# Fitting a nanobody to an aromatic, acidic surface

How does a binder cover exposed aromatic rings when acidic side chains lie all around them? The rings favor burial, while the acids need water or a polar partner. That is the problem posed by this site on a DUF7683 domain-containing protein from Emticicia.

Target sequence: MEEVQRIIAYYNKESEDLVGEYPINLSLDILNTIFVPSPEDDIHLYFVYEIKENQATVLKKYTNIEFDFSNYSYFLECYNVSS

Starting nanobody: EVQLVESGGGLVQPGGSLRLSCAASGRTFRIGLMAWFRQAPGQEREFVAGINWNDGSTLYADSVRGRFTNSRDNSKNTLYLQMNSLRAEDTAVYYCAASFVKVFFLVSDEKWLQYWGQGTLVTVSS

Folding the sequences together gives this model.
Amino acid sequence: MEEVQRIIAYYNKESEDLVGEYPINLSLDILNTIFVPSPEDDIHLYFVYEIKENQATVLKKYTNIEFDFSNYSYFLECYNVSS
Amino acid sequence: EVQLVESGGGLVQPGGSLRLSCAASGRTFRIGLMAWFRQAPGQEREFVAGINWNDGSTLYADSVRGRFTNSRDNSKNTLYLQMNSLRAEDTAVYYCAASFVKVFFLVSDEKWLQYWGQGTLVTVSS
Repeated sequence: MEEVQRIIAYYNKESEDLVGEYPINLSLDILNTIFVPSPEDDIHLYFVYEIKENQATVLKKYTNIEFDFSNYSYFLECYNVSS
Repeated sequence: EVQLVESGGGLVQPGGSLRLSCAASGRTFRIGLMAWFRQAPGQEREFVAGINWNDGSTLYADSVRGRFTNSRDNSKNTLYLQMNSLRAEDTAVYYCAASFVKVFFLVSDEKWLQYWGQGTLVTVSS
């Protein structure tokens, strides 16, 4: 299993520029209760997944993130661990 | 969505050089990985070269290492493949590919590349 880290990245809705990132330290077991793999064999959630209000409702239980969907789009992103 | 357009293919003699370009448009700010693949007639498409779009790190297939160089322009919207010391076995359609995936060790596996260009033909012949 390759080593990866995950963040929640957010982008300005109008400019689409990256605004910031929140590191997250949630297990894959928890993340799979929030996100449905797409394609179905992406069980490690390597693809980028949008966070909408229903995912945010669950994520608020594990994070201190205050989601502002009026101004930002939020995504679960996965990065390789730097050596 | 990202659109990719390759150019620069053509006919070249063995030992010659050619430079391919891939112009990216659309949601390019979200790109994490870009790559070149190639497909010769009757063969499966194979990885040639990849680049981590964030930090510029590169990975090459063994068959091209030392002869081909991936690079990008200062604006970061165009990927180049400089091909030197070309051989007959380099004859193929070359495809540019991109992904929003940011896990660099996946770049050589086409499963993780979401956007593809139409290809540009490179023919290496006497």

Every structure and outcome here is a computed prediction, not a laboratory measurement. Residues are numbered sequentially along each chain, without an antibody scheme. Each round mutates the current lead, the best design so far.

## CDR1 and the middle of CDR3

Binder Phe29 touches target Tyr11, and binder Phe105 meets target Glu2, Val4 and Asn80. How does Phe29Tyr/Phe105Pro alter the interaction? The predicted interaction is enhanced, and both mutations carry forward. Tyr29 has no stable partner, while Pro105 keeps Glu2 and Asn80. Proline may stiffen CDR3, but neither mutation is tested alone.

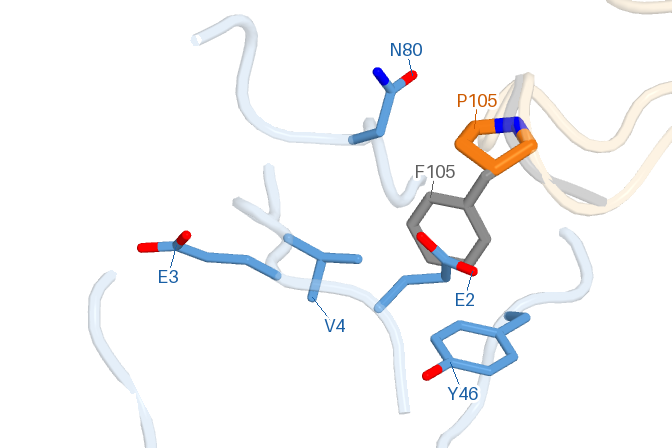
Phe105Pro near target Glu2, Val4 and Asn80, with the old side chain gray, the new one orange and target residues blue. The close-ups each come from a single predicted structure, whose polar contacts are dashed; a bond that most other predictions lack is treated as absent in the text.

Binder Val101 and Leu106 rest against target Phe47 and Tyr46, respectively. Can Val101Ser/Leu106Arg out-bind the current lead? No, it is predicted to fall far short. No reliable complex emerges, though polar replacements plausibly cover these rings poorly.

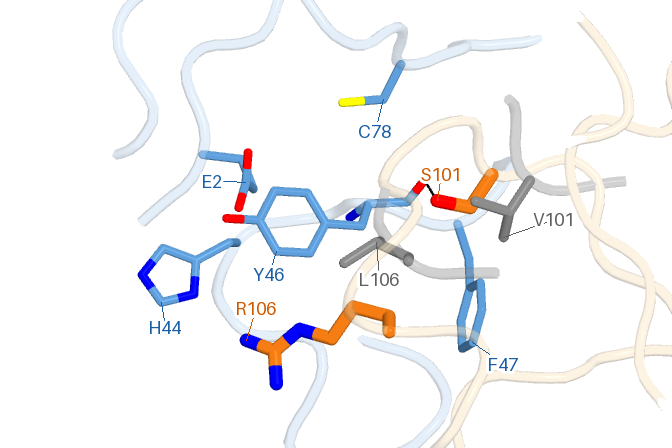
Val101Ser/Leu106Arg near target Tyr46 and Phe47.

## CDR2, CDR3 and the target's aromatic loop

Binder Asn54, in CDR2, has no lasting contact; binder Trp112 meets target Asp42, Tyr46 and Phe47. Should Asn54Lys/Trp112Tyr be avoided? No, it boosts predicted binding, and both mutations stay. Lys54 grazes target Glu21 and Tyr79, Tyr112 keeps both rings but leaves Asp42, and binder Val103 gains Tyr46. The smaller ring may let CDR3 settle, though the added charge could also help.

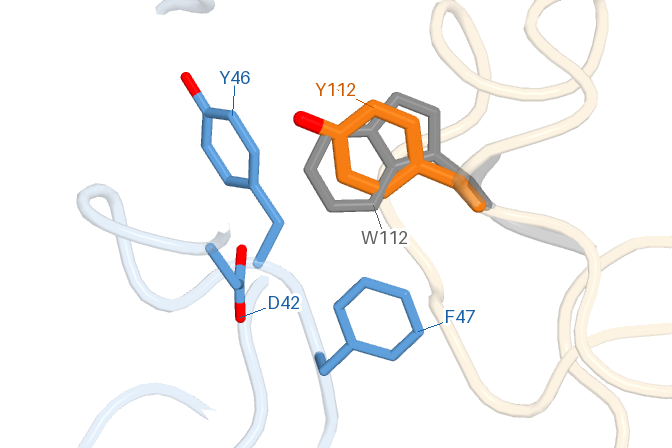
Trp112Tyr beside target Asp42, Tyr46 and Phe47.

Binder Tyr112 now lies against target Tyr46 and Phe47. True or false: Tyr112Asp would boost affinity? False; predicted affinity drops sharply. Asp112 keeps only Phe47, and binder Gln114 loses that ring. A short acid probably covers too little and is repelled by nearby target Asp42.

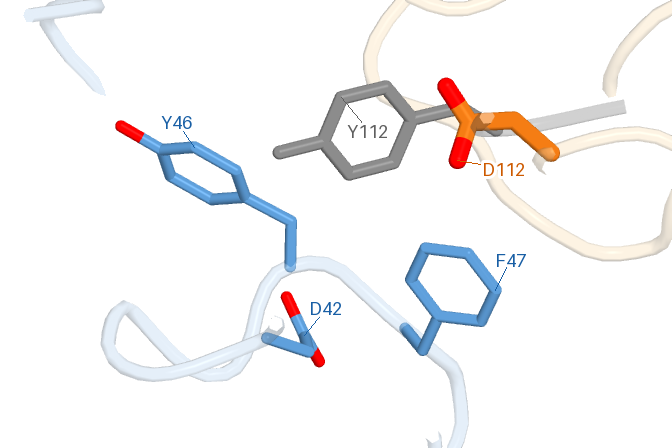
Tyr112Asp beside target Asp42, Tyr46 and Phe47.

Binder Phe104 hydrogen-bonds through its backbone to target Asn80, and binder Gln114 touches target Phe47. In which direction does Phe104Tyr/Gln114Tyr push binding? Steeply downward, in the prediction. The backbone bond survives and binder Tyr29 gains contacts, but Tyr114 loses Phe47, perhaps because its ring cannot fit there.

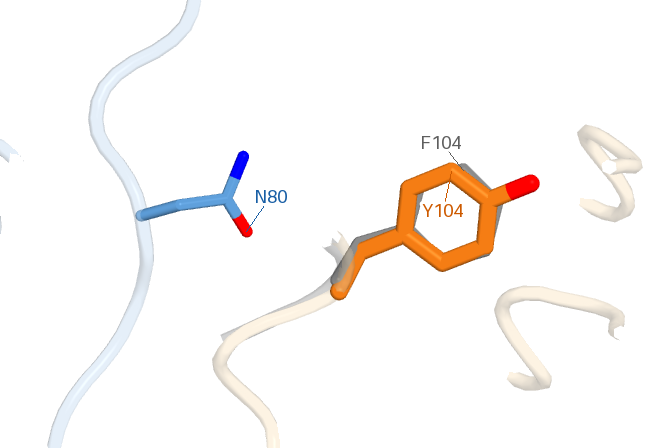
Phe104Tyr beside target Asn80.

Binder Lys54 skims target Glu21 and Tyr79, while binder Val101 meets target Phe47. Is Lys54Phe/Val101Tyr predicted to be the better binder? No, far worse. Its placement is uncertain, so crowding by the larger residue at 101 is only a guess.

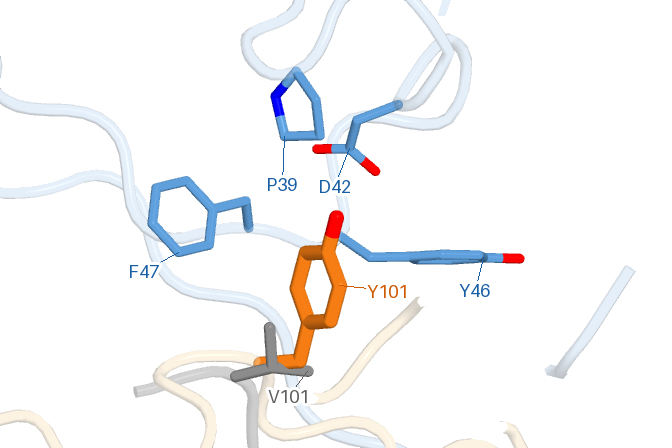
Val101Tyr near target Asp42, Tyr46 and Phe47.

Return to binder Tyr112, against target Tyr46 and Phe47. How does Tyr112Ile alter the interaction? The modelled interaction is greatly diminished. Like aspartate, isoleucine retains only Phe47. Being hydrophobic is apparently insufficient, and spanning both rings may take an aromatic side chain.

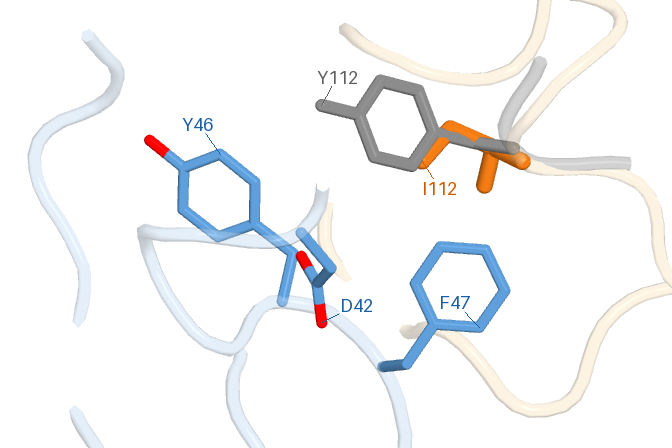
Tyr112Ile beside target Asp42, Tyr46 and Phe47.

Binder Lys54 still brushes target Glu21 and Tyr79, and binder Val101 covers target Phe47. Can Lys54Phe/Val101Lys out-bind the current lead? No, its predicted binding falls far short, with no dependable pose. Even on an acidic target, burying a charge may be costly, though Phe54 could share the blame.

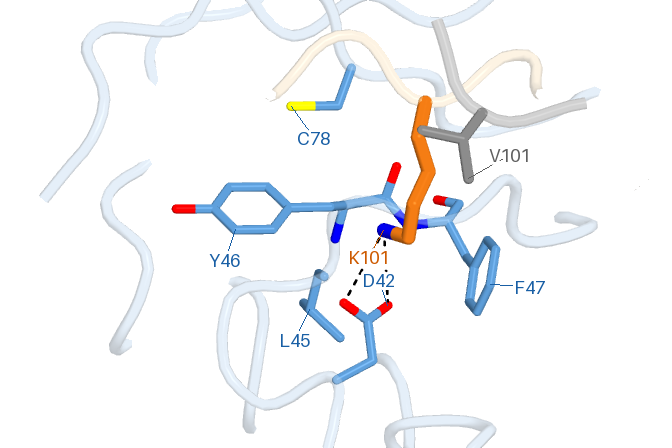
Val101Lys near target Asp42, Tyr46 and Phe47.

## Around target Glu77

Binder Lys102 forms a salt bridge with target Glu77 and leans on target Tyr79; binder Leu106 touches target Tyr46. Should Lys102Asp/Leu106Arg be avoided? Yes, computed binding drops severely. The geometry is unresolved, but aspartate would presumably repel Glu77, and arginine may suit the ring poorly.

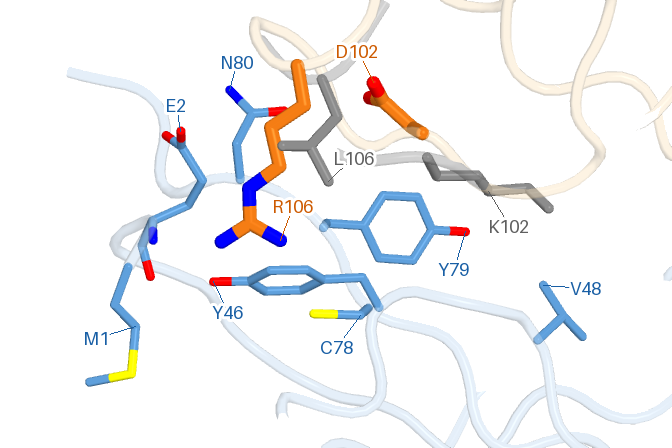
Lys102Asp/Leu106Arg laid onto the earlier design's pose, near target Glu2, Tyr46 and Tyr79.

Binder Lys102 pairs with that same glutamate, and binder Lys54 just reaches target Glu21 and Tyr79. True or false: Lys54Leu/Lys102Arg would boost affinity? False; predicted affinity stays about level, and the current lead stands. Arg102 bridges both Glu21 and Glu77 and keeps Tyr79, but Leu54 has no stable contact and binder Val103 loses target Tyr46. Gains and losses may cancel.

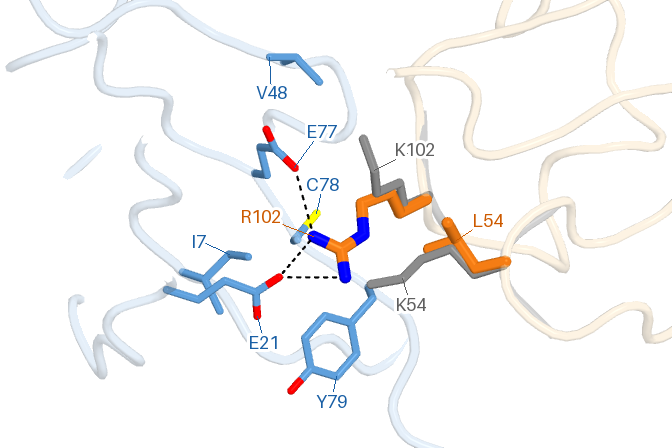
Lys54Leu/Lys102Arg near target Glu21, Glu77 and Tyr79.

## CDR1 and target Tyr11 and Phe75

Binder Arg30 lies against target Phe75. In which direction does Arg30Leu push binding? Upward, by prediction, and this becomes the current lead. Leu30 touches both target Tyr11 and Phe75, probably a better match for a compact nonpolar group. Binder Arg27 switches its salt bridge from target Glu16 to Glu50, while binder Tyr29 and Phe100 gain target Tyr11 and Val48, respectively.

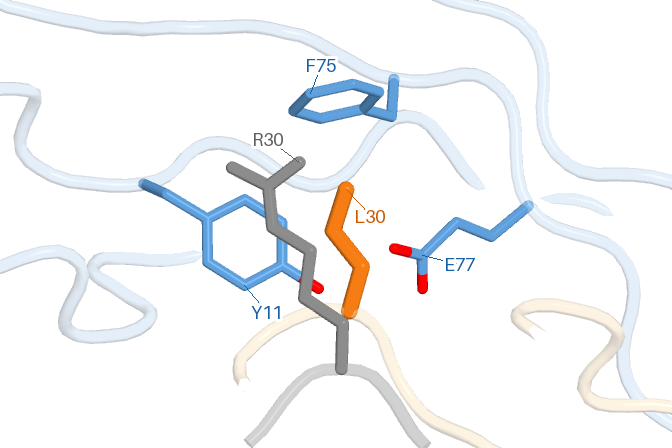
Arg30Leu beside target Tyr11, Phe75 and Glu77.

Binder Leu30 now covers those two rings, and binder Leu106 meets target Glu2 and Tyr46. Is Leu30Asn/Leu106Thr predicted to be the better binder? No, much worse. Asn30 only grazes target Tyr11, and Thr106 keeps just Tyr46. Reduced nonpolar burial is the likely cost.

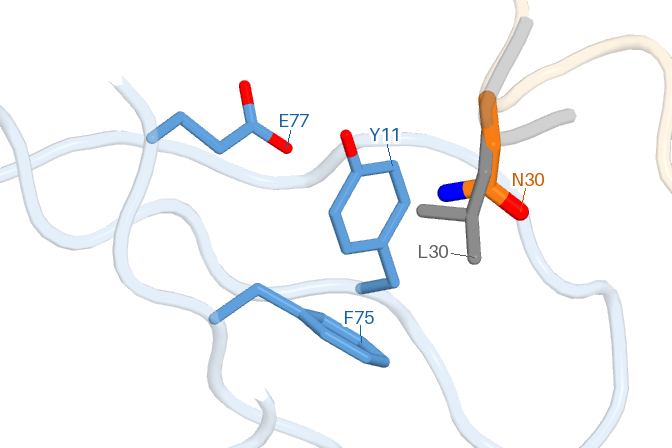
Leu30Asn beside target Tyr11, Phe75 and Glu77.

Binder Arg27 pairs with target Glu50, and binder Tyr29 touches target Tyr11 and Glu16. How does Arg27Ser/Tyr29Asn alter the interaction? The predicted interaction is diminished. Ser27 finds no lasting partner, while Asn29 stays on Glu16 and hydrogen-bonds to its backbone. That bond apparently cannot repay the lost salt bridge and ring contact.

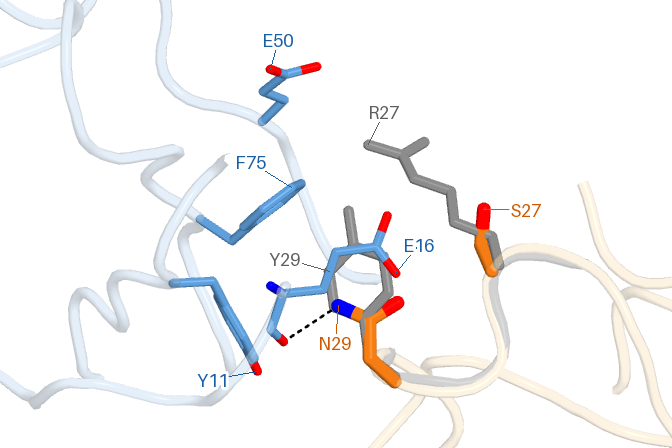
Arg27Ser/Tyr29Asn near target Tyr11, Glu16 and Glu50.

With binder Leu30 on target Tyr11 and Phe75, can Leu30Phe out-bind the current lead? No, it is expected to fall short. Phe30 keeps both rings and adds target Glu16, but binder Tyr29 loses Glu16 and binder Arg27 returns to it from target Glu50. The extra bulk may unsettle CDR1.

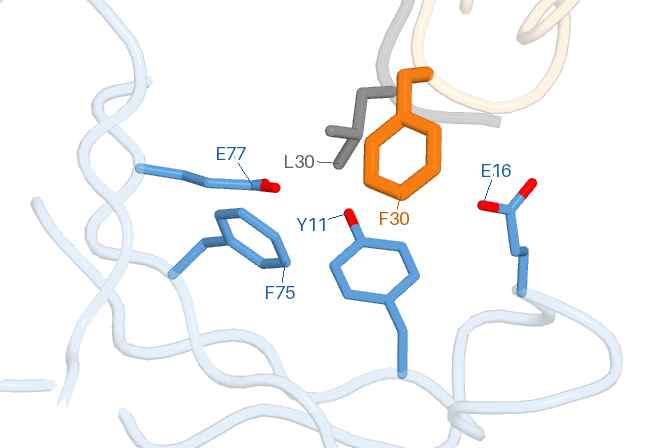
Leu30Phe beside target Tyr11, Glu16 and Phe75.

Binder Tyr29 contacts target Tyr11 and Glu16; binder Phe100 rests on target Val48. Should Tyr29Glu/Phe100Leu be avoided? Yes, predicted binding drops. Leu100 retains Val48, but Glu29 touches only Glu16, which suggests a ring contact traded for repulsion between acids.

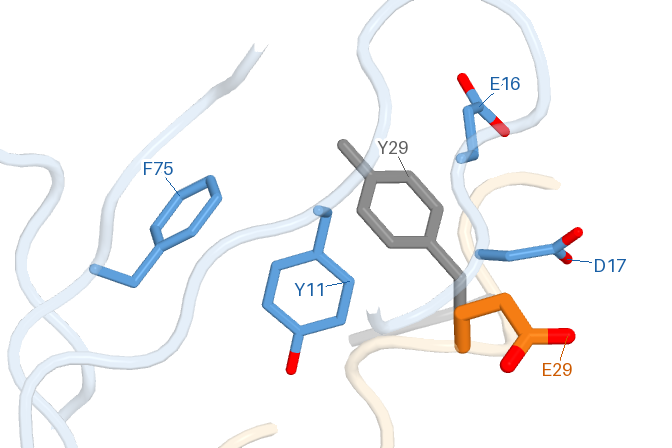
Tyr29Glu near target Tyr11, Glu16 and Asp17.

## The central stretch of CDR3

Binder Phe100 and Val101 sit on target Val48 and Phe47, respectively. True or false: Phe100Leu/Val101Arg would boost affinity? False; computed affinity plunges, and no trustworthy pose emerges. Leu100 accompanies a milder loss in the previous round, so suspicion falls on the long, charged arginine.

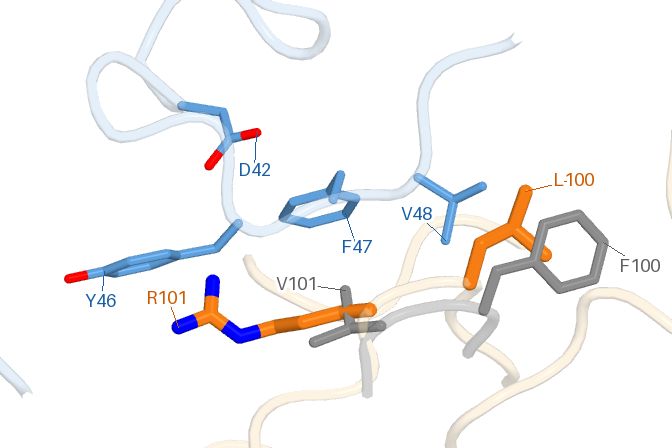
Phe100Leu/Val101Arg near target Tyr46, Phe47 and Val48.

Binder Leu30 covers target Tyr11 and Phe75, and binder Val101 touches target Phe47. In which direction does Leu30Arg/Val101Ser push binding? Far downward, as modelled. Arg30 reaches both rings, while Ser101 gives up Phe47 for a hydrogen bond to the backbone of target Tyr46. Undoing the earlier leucine gain and uncovering Phe47 probably both hurt.

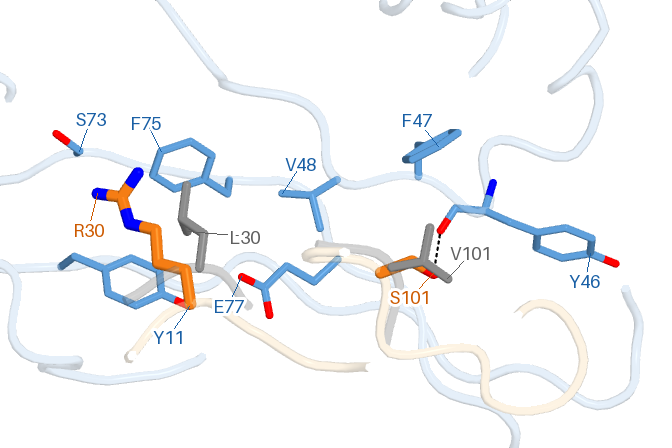
Leu30Arg/Val101Ser near target Tyr11, Tyr46, Phe47 and Phe75.

Binder Val101 meets target Phe47, and binder Pro105 meets target Glu2 and Asn80. Is Val101Ile/Pro105Lys predicted to be the better binder? No, worse. Ile101 adds target Tyr46, and Lys105 forms a salt bridge with Glu2 but leaves Asn80. Binder Val103 loses target Glu2 and Val4, hinting that added bulk or lost rigidity shifts the loop.

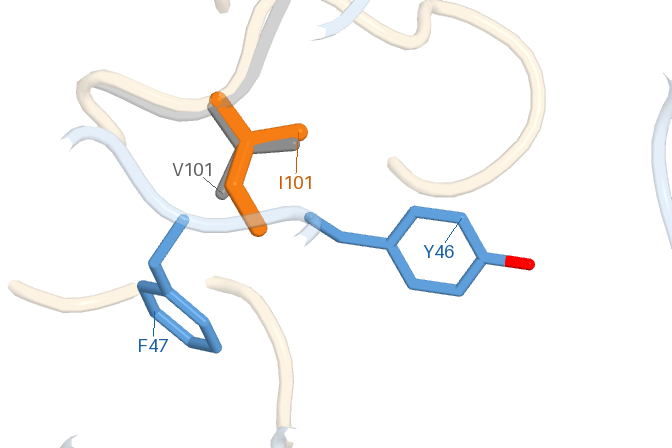
Val101Ile beside target Tyr46 and Phe47.

Binder Val103 nestles among target Glu2, Val4, Tyr46, Cys78 and Tyr79, and binder Leu106 shares Glu2 and Tyr46. How does Val103Ala/Leu106Tyr alter the interaction? The predicted interaction is diminished. Ala103 makes only a backbone-to-backbone hydrogen bond with Cys78. Tyr106 keeps both partners and hydrogen-bonds to Tyr46, which seemingly cannot offset the space valine leaves empty.

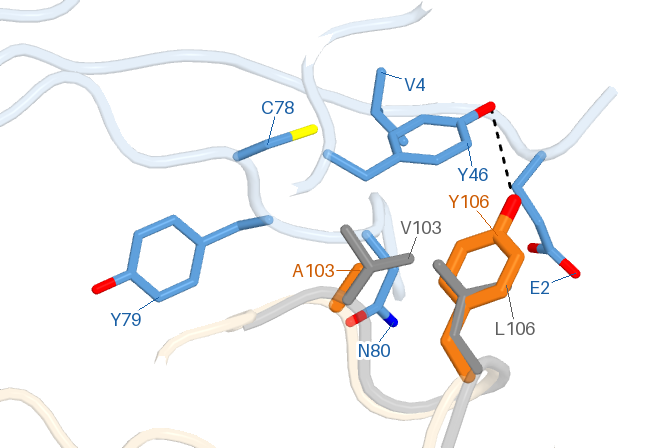
Val103Ala/Leu106Tyr near target Glu2, Val4, Tyr46 and Cys78.

## The whole interface

The best design carries Phe29Tyr/Arg30Leu/Asn54Lys/Phe105Pro/Trp112Tyr and is predicted, with a confidently modelled interface, to bind far better than the starting nanobody.

Final sequence: EVQLVESGGGLVQPGGSLRLSCAASGRTYLIGLMAWFRQAPGQEREFVAGINWKDGSTLYADSVRGRFTNSRDNSKNTLYLQMNSLRAEDTAVYYCAASFVKVFPLVSDEKYLQYWGQGTLVTVSS

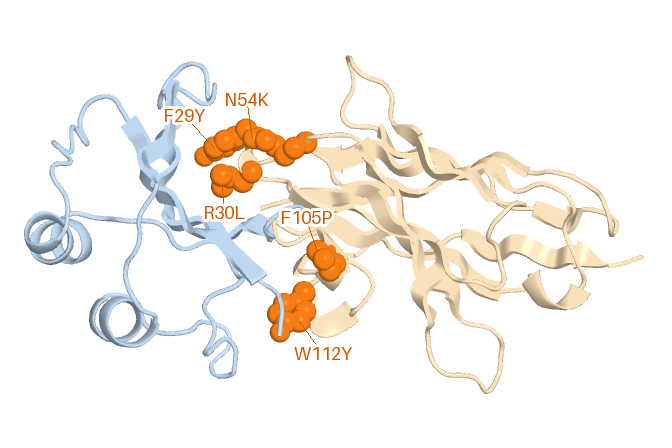
The final complex, with the target pale blue, the binder pale orange and side chains that differ from the start as orange spheres.

So what does this target want? The predictions favor well-fitted nonpolar cover for its rings. Single mutations give the clearest evidence: at binder position 30, leucine beats arginine and phenylalanine against target Tyr11 and Phe75, and at 112, tyrosine far outdoes aspartate and isoleucine against target Tyr46 and Phe47.

Paired mutations suggest, less firmly, keeping the binder's compact Val101 and Val103, along with Tyr29, Pro105 and Leu106. The favored design also meets acids with positive charges: binder Arg27, Lys102 and Lys111 pair with target Glu50, Glu77 and Asp41, respectively. Arginine appears tolerable at 102, while 111 is untested.

The predictions disfavor designs with acids at binder positions 29, 102 or 112, or with polar or bulky residues at 101. They also caution against giving up snug nonpolar contact for an extra hydrogen bond or salt bridge.